# Antibody substitutions against a Desulfovibrio heavy metal-associated domain protein

A phenylalanine on a helix near the C-terminus marks this site on the heavy metal-associated domain protein from Desulfovibrio. An aspartate sits beside it, and a glycine–phenylalanine–aspartate loop follows. All structures and outcomes described here were computed, and none was measured.

Target: MVLPLKMKINMWEHSKECRMKILKVNGMRCGHCKAAVEEAAAKIPGVSNPVVDLDAKELRYEESAPVDEAALRQAIFDIGFDPQ

Starting antibody Fv: VH: DVQLQESGPSLVKPSQTLSLTCSVTGDSKSIYGWSWIRKFPGNRLEYMGYVLHDGSTYYNPSLKSRISITRDTSKNQYYLDLNSVTTEDTATYYCANNALSYWGQGTLVTVSA VL: DIVLTQSPATLSVTPGNSVSLSCRASQSVGSLLHWYQQKSHESPRLLIKYASELESGIPSRFRGRGRGTRFRLSINSVETEDFGMYFCQQSKNRPPTFGGGTKLEIK

Predicted structure:
């Protein structure tokens, strides 16, 4: 008896999605701010799919490998925002 | 491609307020935060604080409530006020971006009676 | 505050020789340690960020190494334009702090 391939794939996708991280970031007001933060975050090893929510003041990202969170915060600060 | 220039008085009397302006020219649209740093005689550098694009600030606790950093985004200018100065505030003052990768040329401020 | 201690205070070198400058942090800063050069009557110039990343436009004879509390800046085959002050700076904790500097001078 062979387990359905769809079940195996869903388990792995669910496990990957459980690595979603949220970082509060103050100082973001506009689309240029969103793009700048997303670009800076994408350069940090382990950060995948960075997406800013301006209304929530959040950077959301997937952790494809362990992320140095201090380096991520510094990269966001370097461009001029206030990571919490 | 980004230039920063500090301006203000070079001589301030004790107990007065030291006020400096940082003027930014060139392609600064991707820079959203600005810092002030000073260098004392004897090569000691001190980070003073920053202002962000949204107006929020951070101040070094060593400066207590004497420091104020503000901005005028329409002029692309950033301001430092340091109250109640003493001779120990004599230093070269720099503005920079938050990454500290672009610096102004620095302005020497002497506090003397 | 995180204290950064640089050594030696002064380093004399003949052009063409290599040198290594030390920066020690009072507590771990991870990789958030940066290096600056400052020549007389000039502003600080960022050389190395995040302990080992060479800033754009900086010659490859500059190299940063370290993590945690112990960091080094190396200059391979020192050139005459390299003489001046060198500062380390940490950005792990606020306030950011600077080391006391190393003066690199001609021997």
């Amino acid at each position: 008896m062979v387990l359905p391939l769809k079940m195996k794939i869903n388990m792995w996708e669910h496990s990957k999605e459980c690595r979603m991280k949220i970082l509060k970031v103050n100082g973001m007001r506009c689309g240029h701010c969103k793009a700048a933060v997303e670009e800076a975050a994408a350069k940090i090893p382990g950060v995948s799919n960075p997406v800013v929510d301006l209304d929530a003041k959040e950077l959301r990202y997937e952790e494809s490998a362990p992320v140095d969170e201090a380096a991520l915060r510094q990269a966001i600060f370097d461009i001029g925002f206030d990571p919490q | 491609d980004v230039q920063l220039q500090e301006s203000g008085p070079s001589l301030v009397k004790p107990s007065q307020t030291l006020s400096l302006t940082c003027s930014v020219t060139g392609d600064s649209k991707s820079i959203y935060g600005w810092s002030w740093i000073r260098k004392f005689p004897g090569n000691r550098l001190e980070y003073m604080g920053y202002v962000l694009h949204d107006g929020s600030t951070y101040y070094n606790p060593s400066l207590k409530s004497r420091i104020s950093i503000t901005r005028d985004t329409s002029k692309n200018q950033y301001y430092l006020d340091l109250n109640s100065v003493t001779t120990e505030d004599t230093a070269t003052y720099y503005c920079a971006n938050n990454a500290l990768s672009y610096w102004g040329q620095g302005t020497l401020v002497t506090v003397s009676a | 505050d995180i204290v950064l201690t640089q050594s030696p205070a002064t380093l004399s070198v003949t052009p063409g020789n290599s040198v290594s400058l030390s920066c020690r942090a009072s507590q771990s800063v991870g990789s958030l340690l940066h290096w600056y050069q400052q020549k007389s009557h000039e502003s600080p110039r960022l050389l190395i960020k995040y302990a080992s990343e060479l800033e754009s436009g900086i010659p490859s004879r500059f190299r940063g190494r370290g993590r945690g509390t112990r960091f080094r800046l190396s200059i391979n085959s020192v050139e005459t334009e390299d003489f001046g002050m060198y500062f380390c700076q940490q950005s792990k904790n606020r306030p950011p702090t600077f080391g006391g500097g190393t003066k690199l001078e001609i021997k």

H: and L: mark the antibody's heavy and light chains, each numbered sequentially, and unprefixed residues belong to the target. Initially, CDR-H1 and CDR-H2 met the loop around Gly80, CDR-H3 held Phe77 and Asp78, and the light chain reached Gln74 and Asp78. Each trial was built on, and compared with, the working design, meaning the best so far.

## Trial 1: H:Leu52→Phe

H:Leu52→Phe in CDR-H2 was predicted to boost binding and became the working design. Leucine had rested against Gly80, Phe81 and Asp82. The larger ring also reached Phe77, plausibly covering more hydrophobic surface. Nearby, H:His53 gained a backbone hydrogen bond with Gly80, and L:Arg94 formed a salt bridge with Asp82.

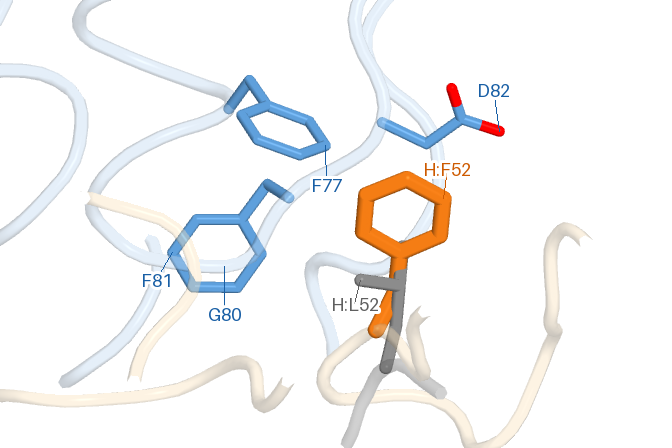
H:Leu52→Phe beside Phe77, Gly80, Phe81 and Asp82, with the old side chain gray, the new one orange and target residues blue. The close-ups each come from a single predicted structure, whose polar contacts are dashed; the description keeps to bonds found in a majority of the models.

## Trial 2: H:Tyr32→Phe / L:Tyr50→Arg

Predicted affinity increased with this pair, and both substitutions were kept. Without its hydroxyl, the CDR-H1 ring added contacts with His32 and Cys33 while retaining its backbone bond to Ile79. In CDR-L2, arginine turned a hydrogen bond to Asp78 into a salt bridge and traded Gln74 for Ala71. The L:Arg94 bridge was lost. Either substitution could account for the gain.

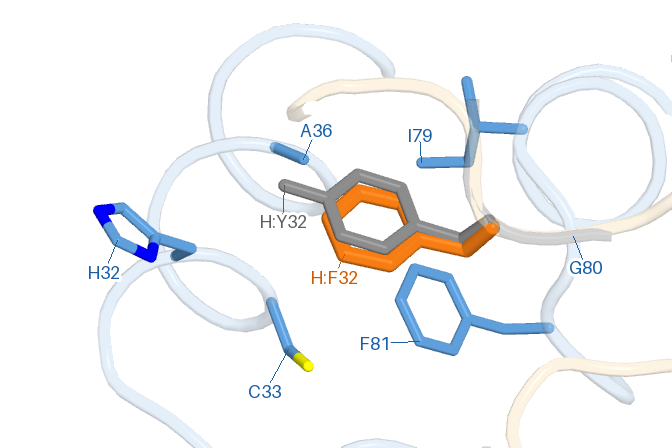
H:Tyr32→Phe among His32, Cys33, Ala36, Ile79, Gly80 and Phe81.

## Trial 3: H:Phe52→Asn / L:Pro96→Tyr

Together, these were predicted to be harmful. Unlike the proline, the CDR-L3 tyrosine reached the target, bonding to Gln74 and touching Phe77. H:Asn52, however, retained only Gly80, and the lost aromatic contact may have outweighed that addition.

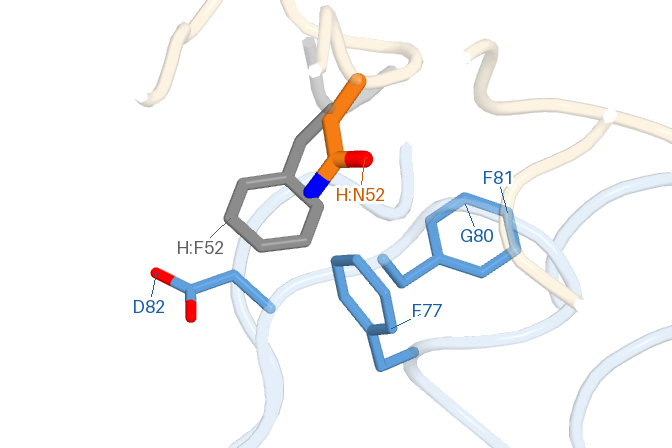
H:Phe52→Asn near Phe77, Gly80, Phe81 and Asp82.

## Trial 4: H:Asp54→Trp / H:Asn98→Ile

This pair was predicted to be severely damaging. H:Asp54 had touched Gly27, and H:Asn98 in CDR-H3 had bonded to the Phe77 backbone, which an isoleucine side chain cannot do. The variant could not be placed reliably on the target, so its contacts offer no explanation.

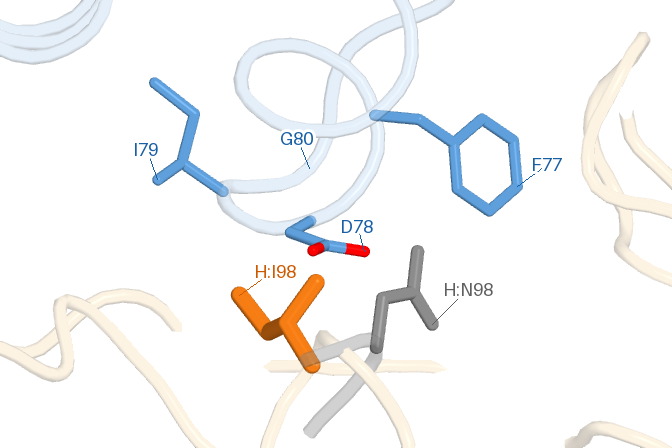
H:Asn98→Ile with Phe77, Asp78, Ile79 and Gly80.

## Trial 5: H:His53→Asn / H:Asp54→Ser / L:Ser91→Arg

Predicted affinity decreased sharply with this combination. H:Asn53 lost the histidine's hold on Gly80 and Phe81, and H:Ser54 only grazed Gly27 and Arg29. In CDR-L3, L:Arg91 exchanged a hydrogen bond to Gln74 for a salt bridge with Asp78. CDR-H2 appeared to have loosened, though no single cause was isolated.

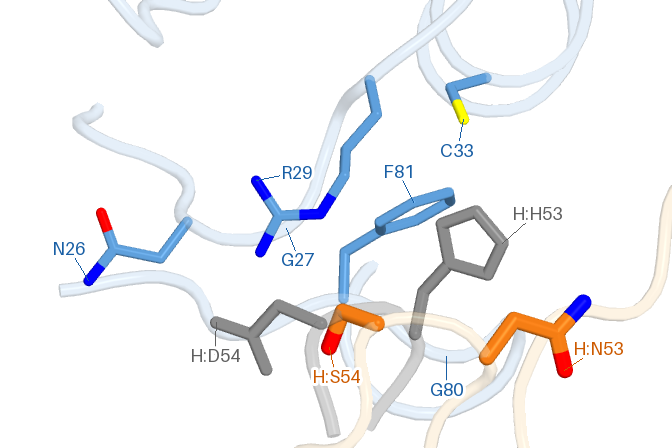
H:His53→Asn / H:Asp54→Ser near Gly27, Arg29, Gly80 and Phe81.

## Trial 6: H:Ser30→Thr / H:Phe52→Asn / L:Ser91→Arg

These substitutions were predicted to diminish binding. In CDR-H1, threonine stayed as marginal to Ile79 as serine had been. H:Asn52 bonded to the Gly80 backbone but lost the ring's other partners, and H:His53 let go of Gly80 and Phe81. L:Arg91 again bridged to Asp78, apparently without making up the difference.

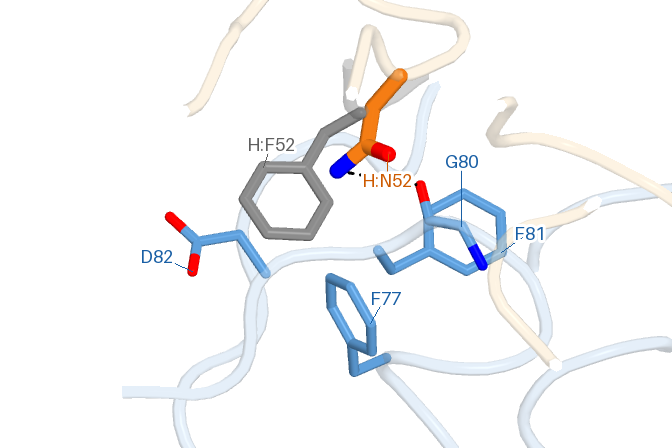
H:Phe52→Asn against Phe77, Gly80, Phe81 and Asp82.

## Trial 7: H:Phe52→Asn

Alone, H:Phe52→Asn was predicted to be damaging. The amide stayed against Gly80 and bonded to the Phe81 backbone, but gave up Phe77 and Asp82. With these neighbours in CDR-H2, that bond seemed a poor exchange for the ring's broad contact.

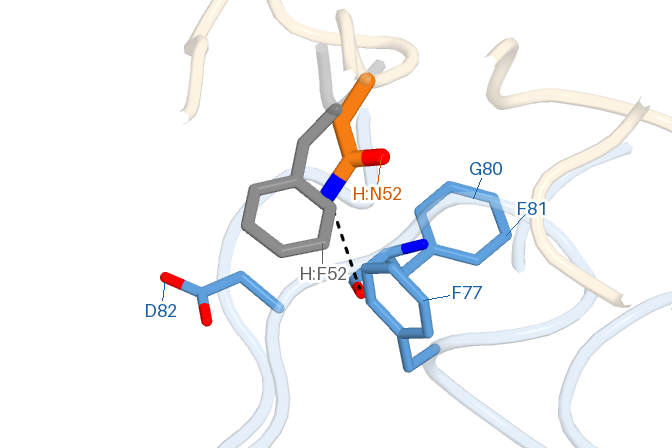
H:Phe52→Asn alongside Phe77, Gly80, Phe81 and Asp82.

## Trial 8: H:Asp54→Ser / H:Asn98→Leu

A large decrease in predicted affinity followed this pair. H:Ser54 merely brushed Arg29. H:Leu98 touched Phe77, Asp78 and Gly80 but lacked the bond to the Phe77 backbone. The backbone bonds from H:Ala99 to Asp78 and from H:His53 to Gly80 also disappeared, suggesting that nonpolar contact could not replace this polar anchoring.

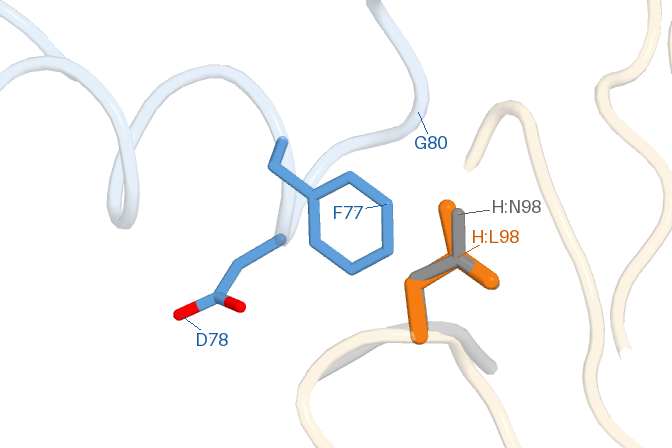
H:Asn98→Leu beside Phe77, Asp78 and Gly80.

## Trial 9: L:Ser91→Arg

By itself, L:Ser91→Arg was predicted to be very harmful. Arginine gained the Asp78 salt bridge and still touched Gln74, but lost the serine's hydrogen bond. L:Arg50 slipped off Ala71, and H:Arg71 came near the like-charged Arg29. The long side chain may have shifted the whole fit.

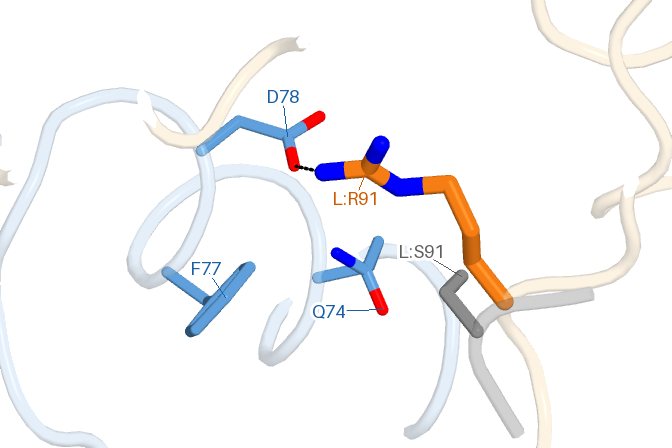
L:Ser91→Arg near Gln74, Phe77 and Asp78.

## Trial 10: H:His53→Asn

H:His53→Asn was predicted to diminish binding greatly. Histidine had lain against Phe81 with its backbone bonded to Gly80, whereas asparagine made no stable contact. In this version of the loop, the ring probably helped seat the backbone.

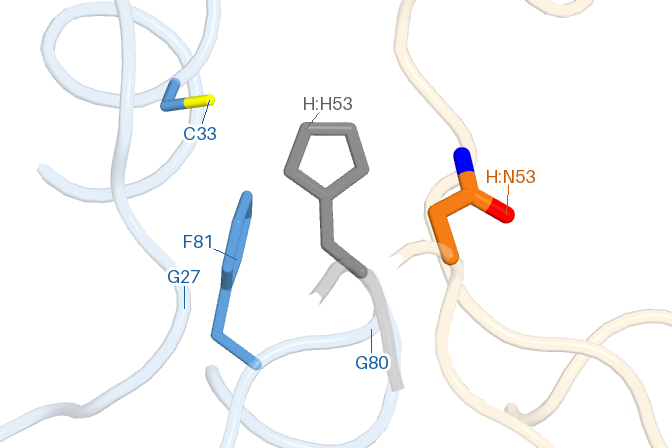
H:His53→Asn with Gly27, Cys33, Gly80 and Phe81.

## Trial 11: H:Phe52→Leu / H:Asp54→Ser / H:Asn98→Leu

The combination was predicted to be highly damaging. H:Leu52 kept only Gly80, H:Ser54 skimmed Gly27 and Arg29, and H:Leu98 again lacked the bond to Phe77. As in trial 8, H:His53 and H:Ala99 lost their backbone bonds, consistent with both loops coming loose.

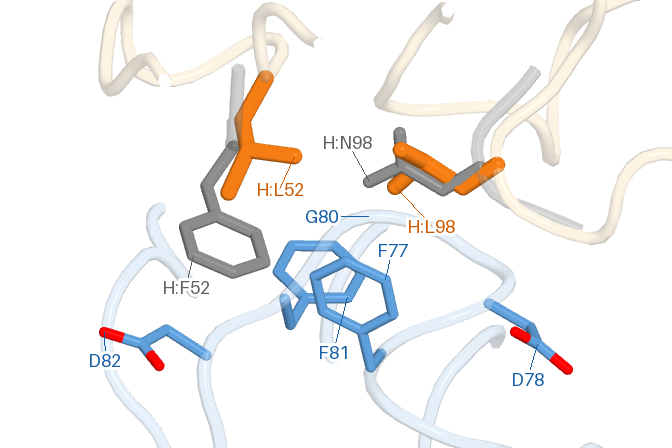
H:Asn98→Leu / H:Phe52→Leu along Phe77, Asp78, Gly80, Phe81 and Asp82.

## Trial 12: H:Asp54→Ser

Predicted affinity decreased with H:Asp54→Ser alone. Contact with Gly27 became faint and H:Phe32 lost its side-on contact with Ile79, although L:Ser31 gained a bond to Asp68. Here the shorter side chain found no new partner, which may explain the cost.

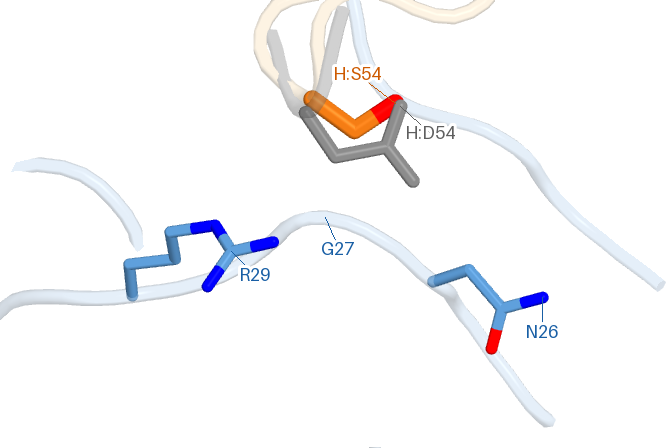
H:Asp54→Ser near Asn26, Gly27 and Arg29.

## Trial 13: H:Phe52→Asn / H:His53→Asn / H:Asp54→Ser

This set was predicted to be advantageous and became the working design, although each member had lowered predicted affinity alone. H:Asn52 left Phe77 but bonded to Asp82 and the Phe81 backbone. H:Asn53 kept the histidine's Gly80 and Phe81 contacts and added a bond to the Gly27 backbone. H:Ser54 and the unchanged H:Ser56 both bonded to Asp82.

The substitutions appeared to cooperate. Removing the rings may have let the loop settle closer, while removing the negative charge may have let it surround Asp82 with hydrogen-bond donors.

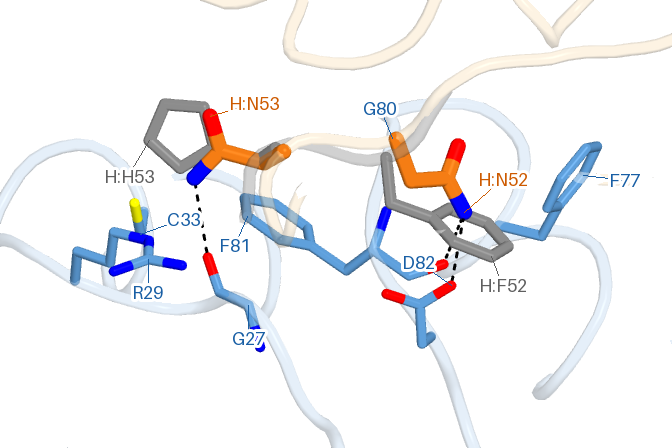
H:Phe52→Asn / H:His53→Asn among Gly27, Phe77, Gly80, Phe81 and Asp82.

## Trial 14: H:Ser54→Arg / L:Leu32→Phe / L:Ser91→Asn

These larger side chains were predicted to be severely harmful. They replaced the serines bonded to Asp82 and Gln74, and a CDR-L1 leucine resting on Ala70, Ala71 and Gln74. Crowding is possible, but no dependable binding arrangement emerged to show the cause.

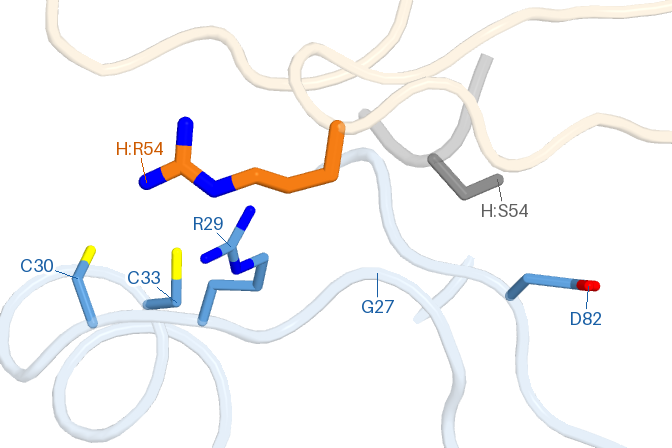
H:Ser54→Arg with Gly27, Arg29, Cys30, Cys33 and Asp82.

## Trial 15: H:Asn98→Thr

With H:Asn98→Thr, predicted affinity decreased steeply. Threonine kept the bond to the Phe77 backbone and added another to that of Asp78, so local contacts do not explain the loss. H:Asn52 did lose its Phe81 bond and its close fit against Asp82, hinting that the effect spread to CDR-H2.

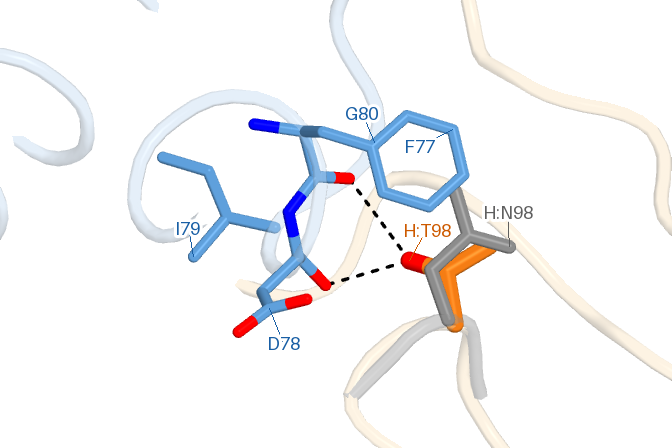
H:Asn98→Thr beside Phe77, Asp78, Ile79 and Gly80.

## Trial 16: H:Ile31→Phe

H:Ile31→Phe in CDR-H1 was predicted to be strongly damaging. Neither side chain did more than graze Ile79. However, H:Asn52 switched its backbone partner from Phe81 to Gly80, and H:Asn53 lost its Gly27 bond. The ring may have disturbed the neighbouring loop indirectly.

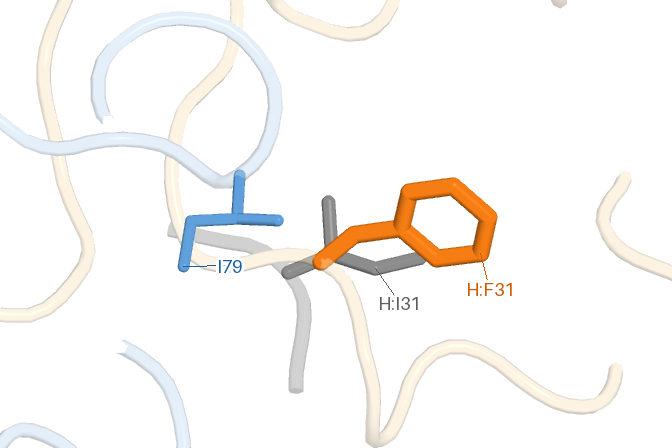
H:Ile31→Phe near Ile79.

## Trial 17: H:Asn52→Leu

Restoring the original leucine was predicted to diminish binding substantially. It touched Gly80 and Phe81 but could not reproduce the amide's bonds to Asp82 and the Phe81 backbone. H:Asn53 also lost Gly27, Gly80 and Phe81, suggesting that the polar loop depended on H:Asn52.

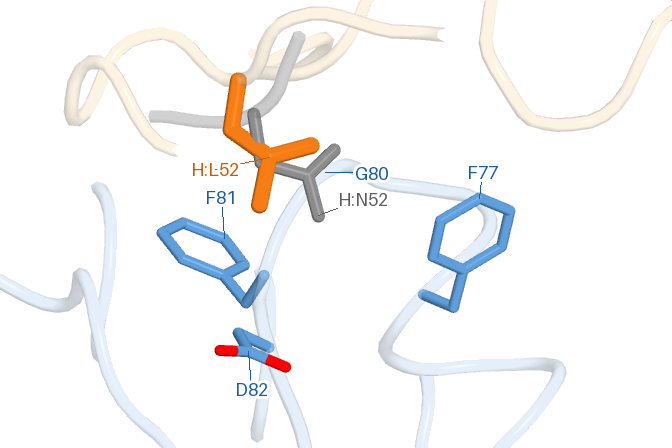
H:Asn52→Leu beside Phe77, Gly80, Phe81 and Asp82.

## The resulting design

The best design came from trial 13 and carried H:Tyr32→Phe / H:Leu52→Asn / H:His53→Asn / H:Asp54→Ser / L:Tyr50→Arg. Its predicted binding was far better than that of the start, and its interface was modelled with confidence.

Final Fv: VH: DVQLQESGPSLVKPSQTLSLTCSVTGDSKSIFGWSWIRKFPGNRLEYMGYVNNSGSTYYNPSLKSRISITRDTSKNQYYLDLNSVTTEDTATYYCANNALSYWGQGTLVTVSA VL: DIVLTQSPATLSVTPGNSVSLSCRASQSVGSLLHWYQQKSHESPRLLIKRASELESGIPSRFRGRGRGTRFRLSINSVETEDFGMYFCQQSKNRPPTFGGGTKLEIK

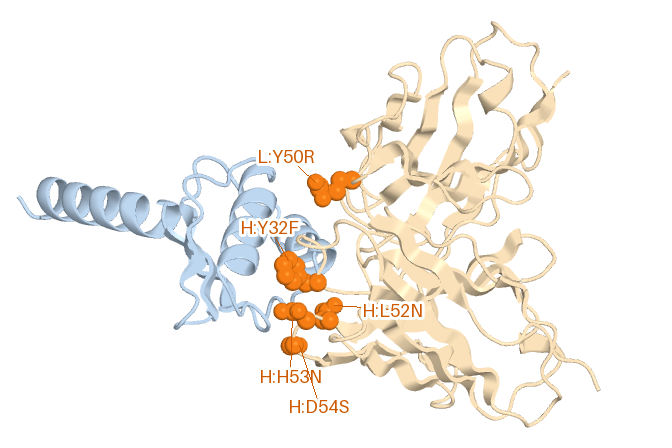
The whole final complex, with the target pale blue, the binder pale orange and side chains that differ from the start as orange spheres.

## What this target wants from a binder

The predictions favor small polar side chains facing Gly27 and the Gly80–Asp82 loop. H:Asn52, H:Ser54 and H:Ser56 bonded to Asp82, while the two asparagines engaged exposed backbone. This arrangement is best introduced as a unit, since with H:His53 and H:Asp54 in place, phenylalanine was preferred at H:52.

Along the helix, they favor H:Asn98 bonded to the Phe77 backbone, H:Ala99 bonded to the Asp78 backbone, and a small L:Ser91 bonded to Gln74. Aromatic or hydrophobic contact came from H:Phe32 at His32 and Cys33, H:Tyr50 at Phe77, and L:Leu32 at Ala70 and Ala71. L:Arg67 paired with Asp68. H:Phe32 and L:Arg50 were favored only as a pair.

The predictions argue against replacing H:Asn98, placing leucine at H:52 in the polar loop, or adding a ring at H:31. They also disfavor arginine at L:91, despite its salt bridge with Asp78.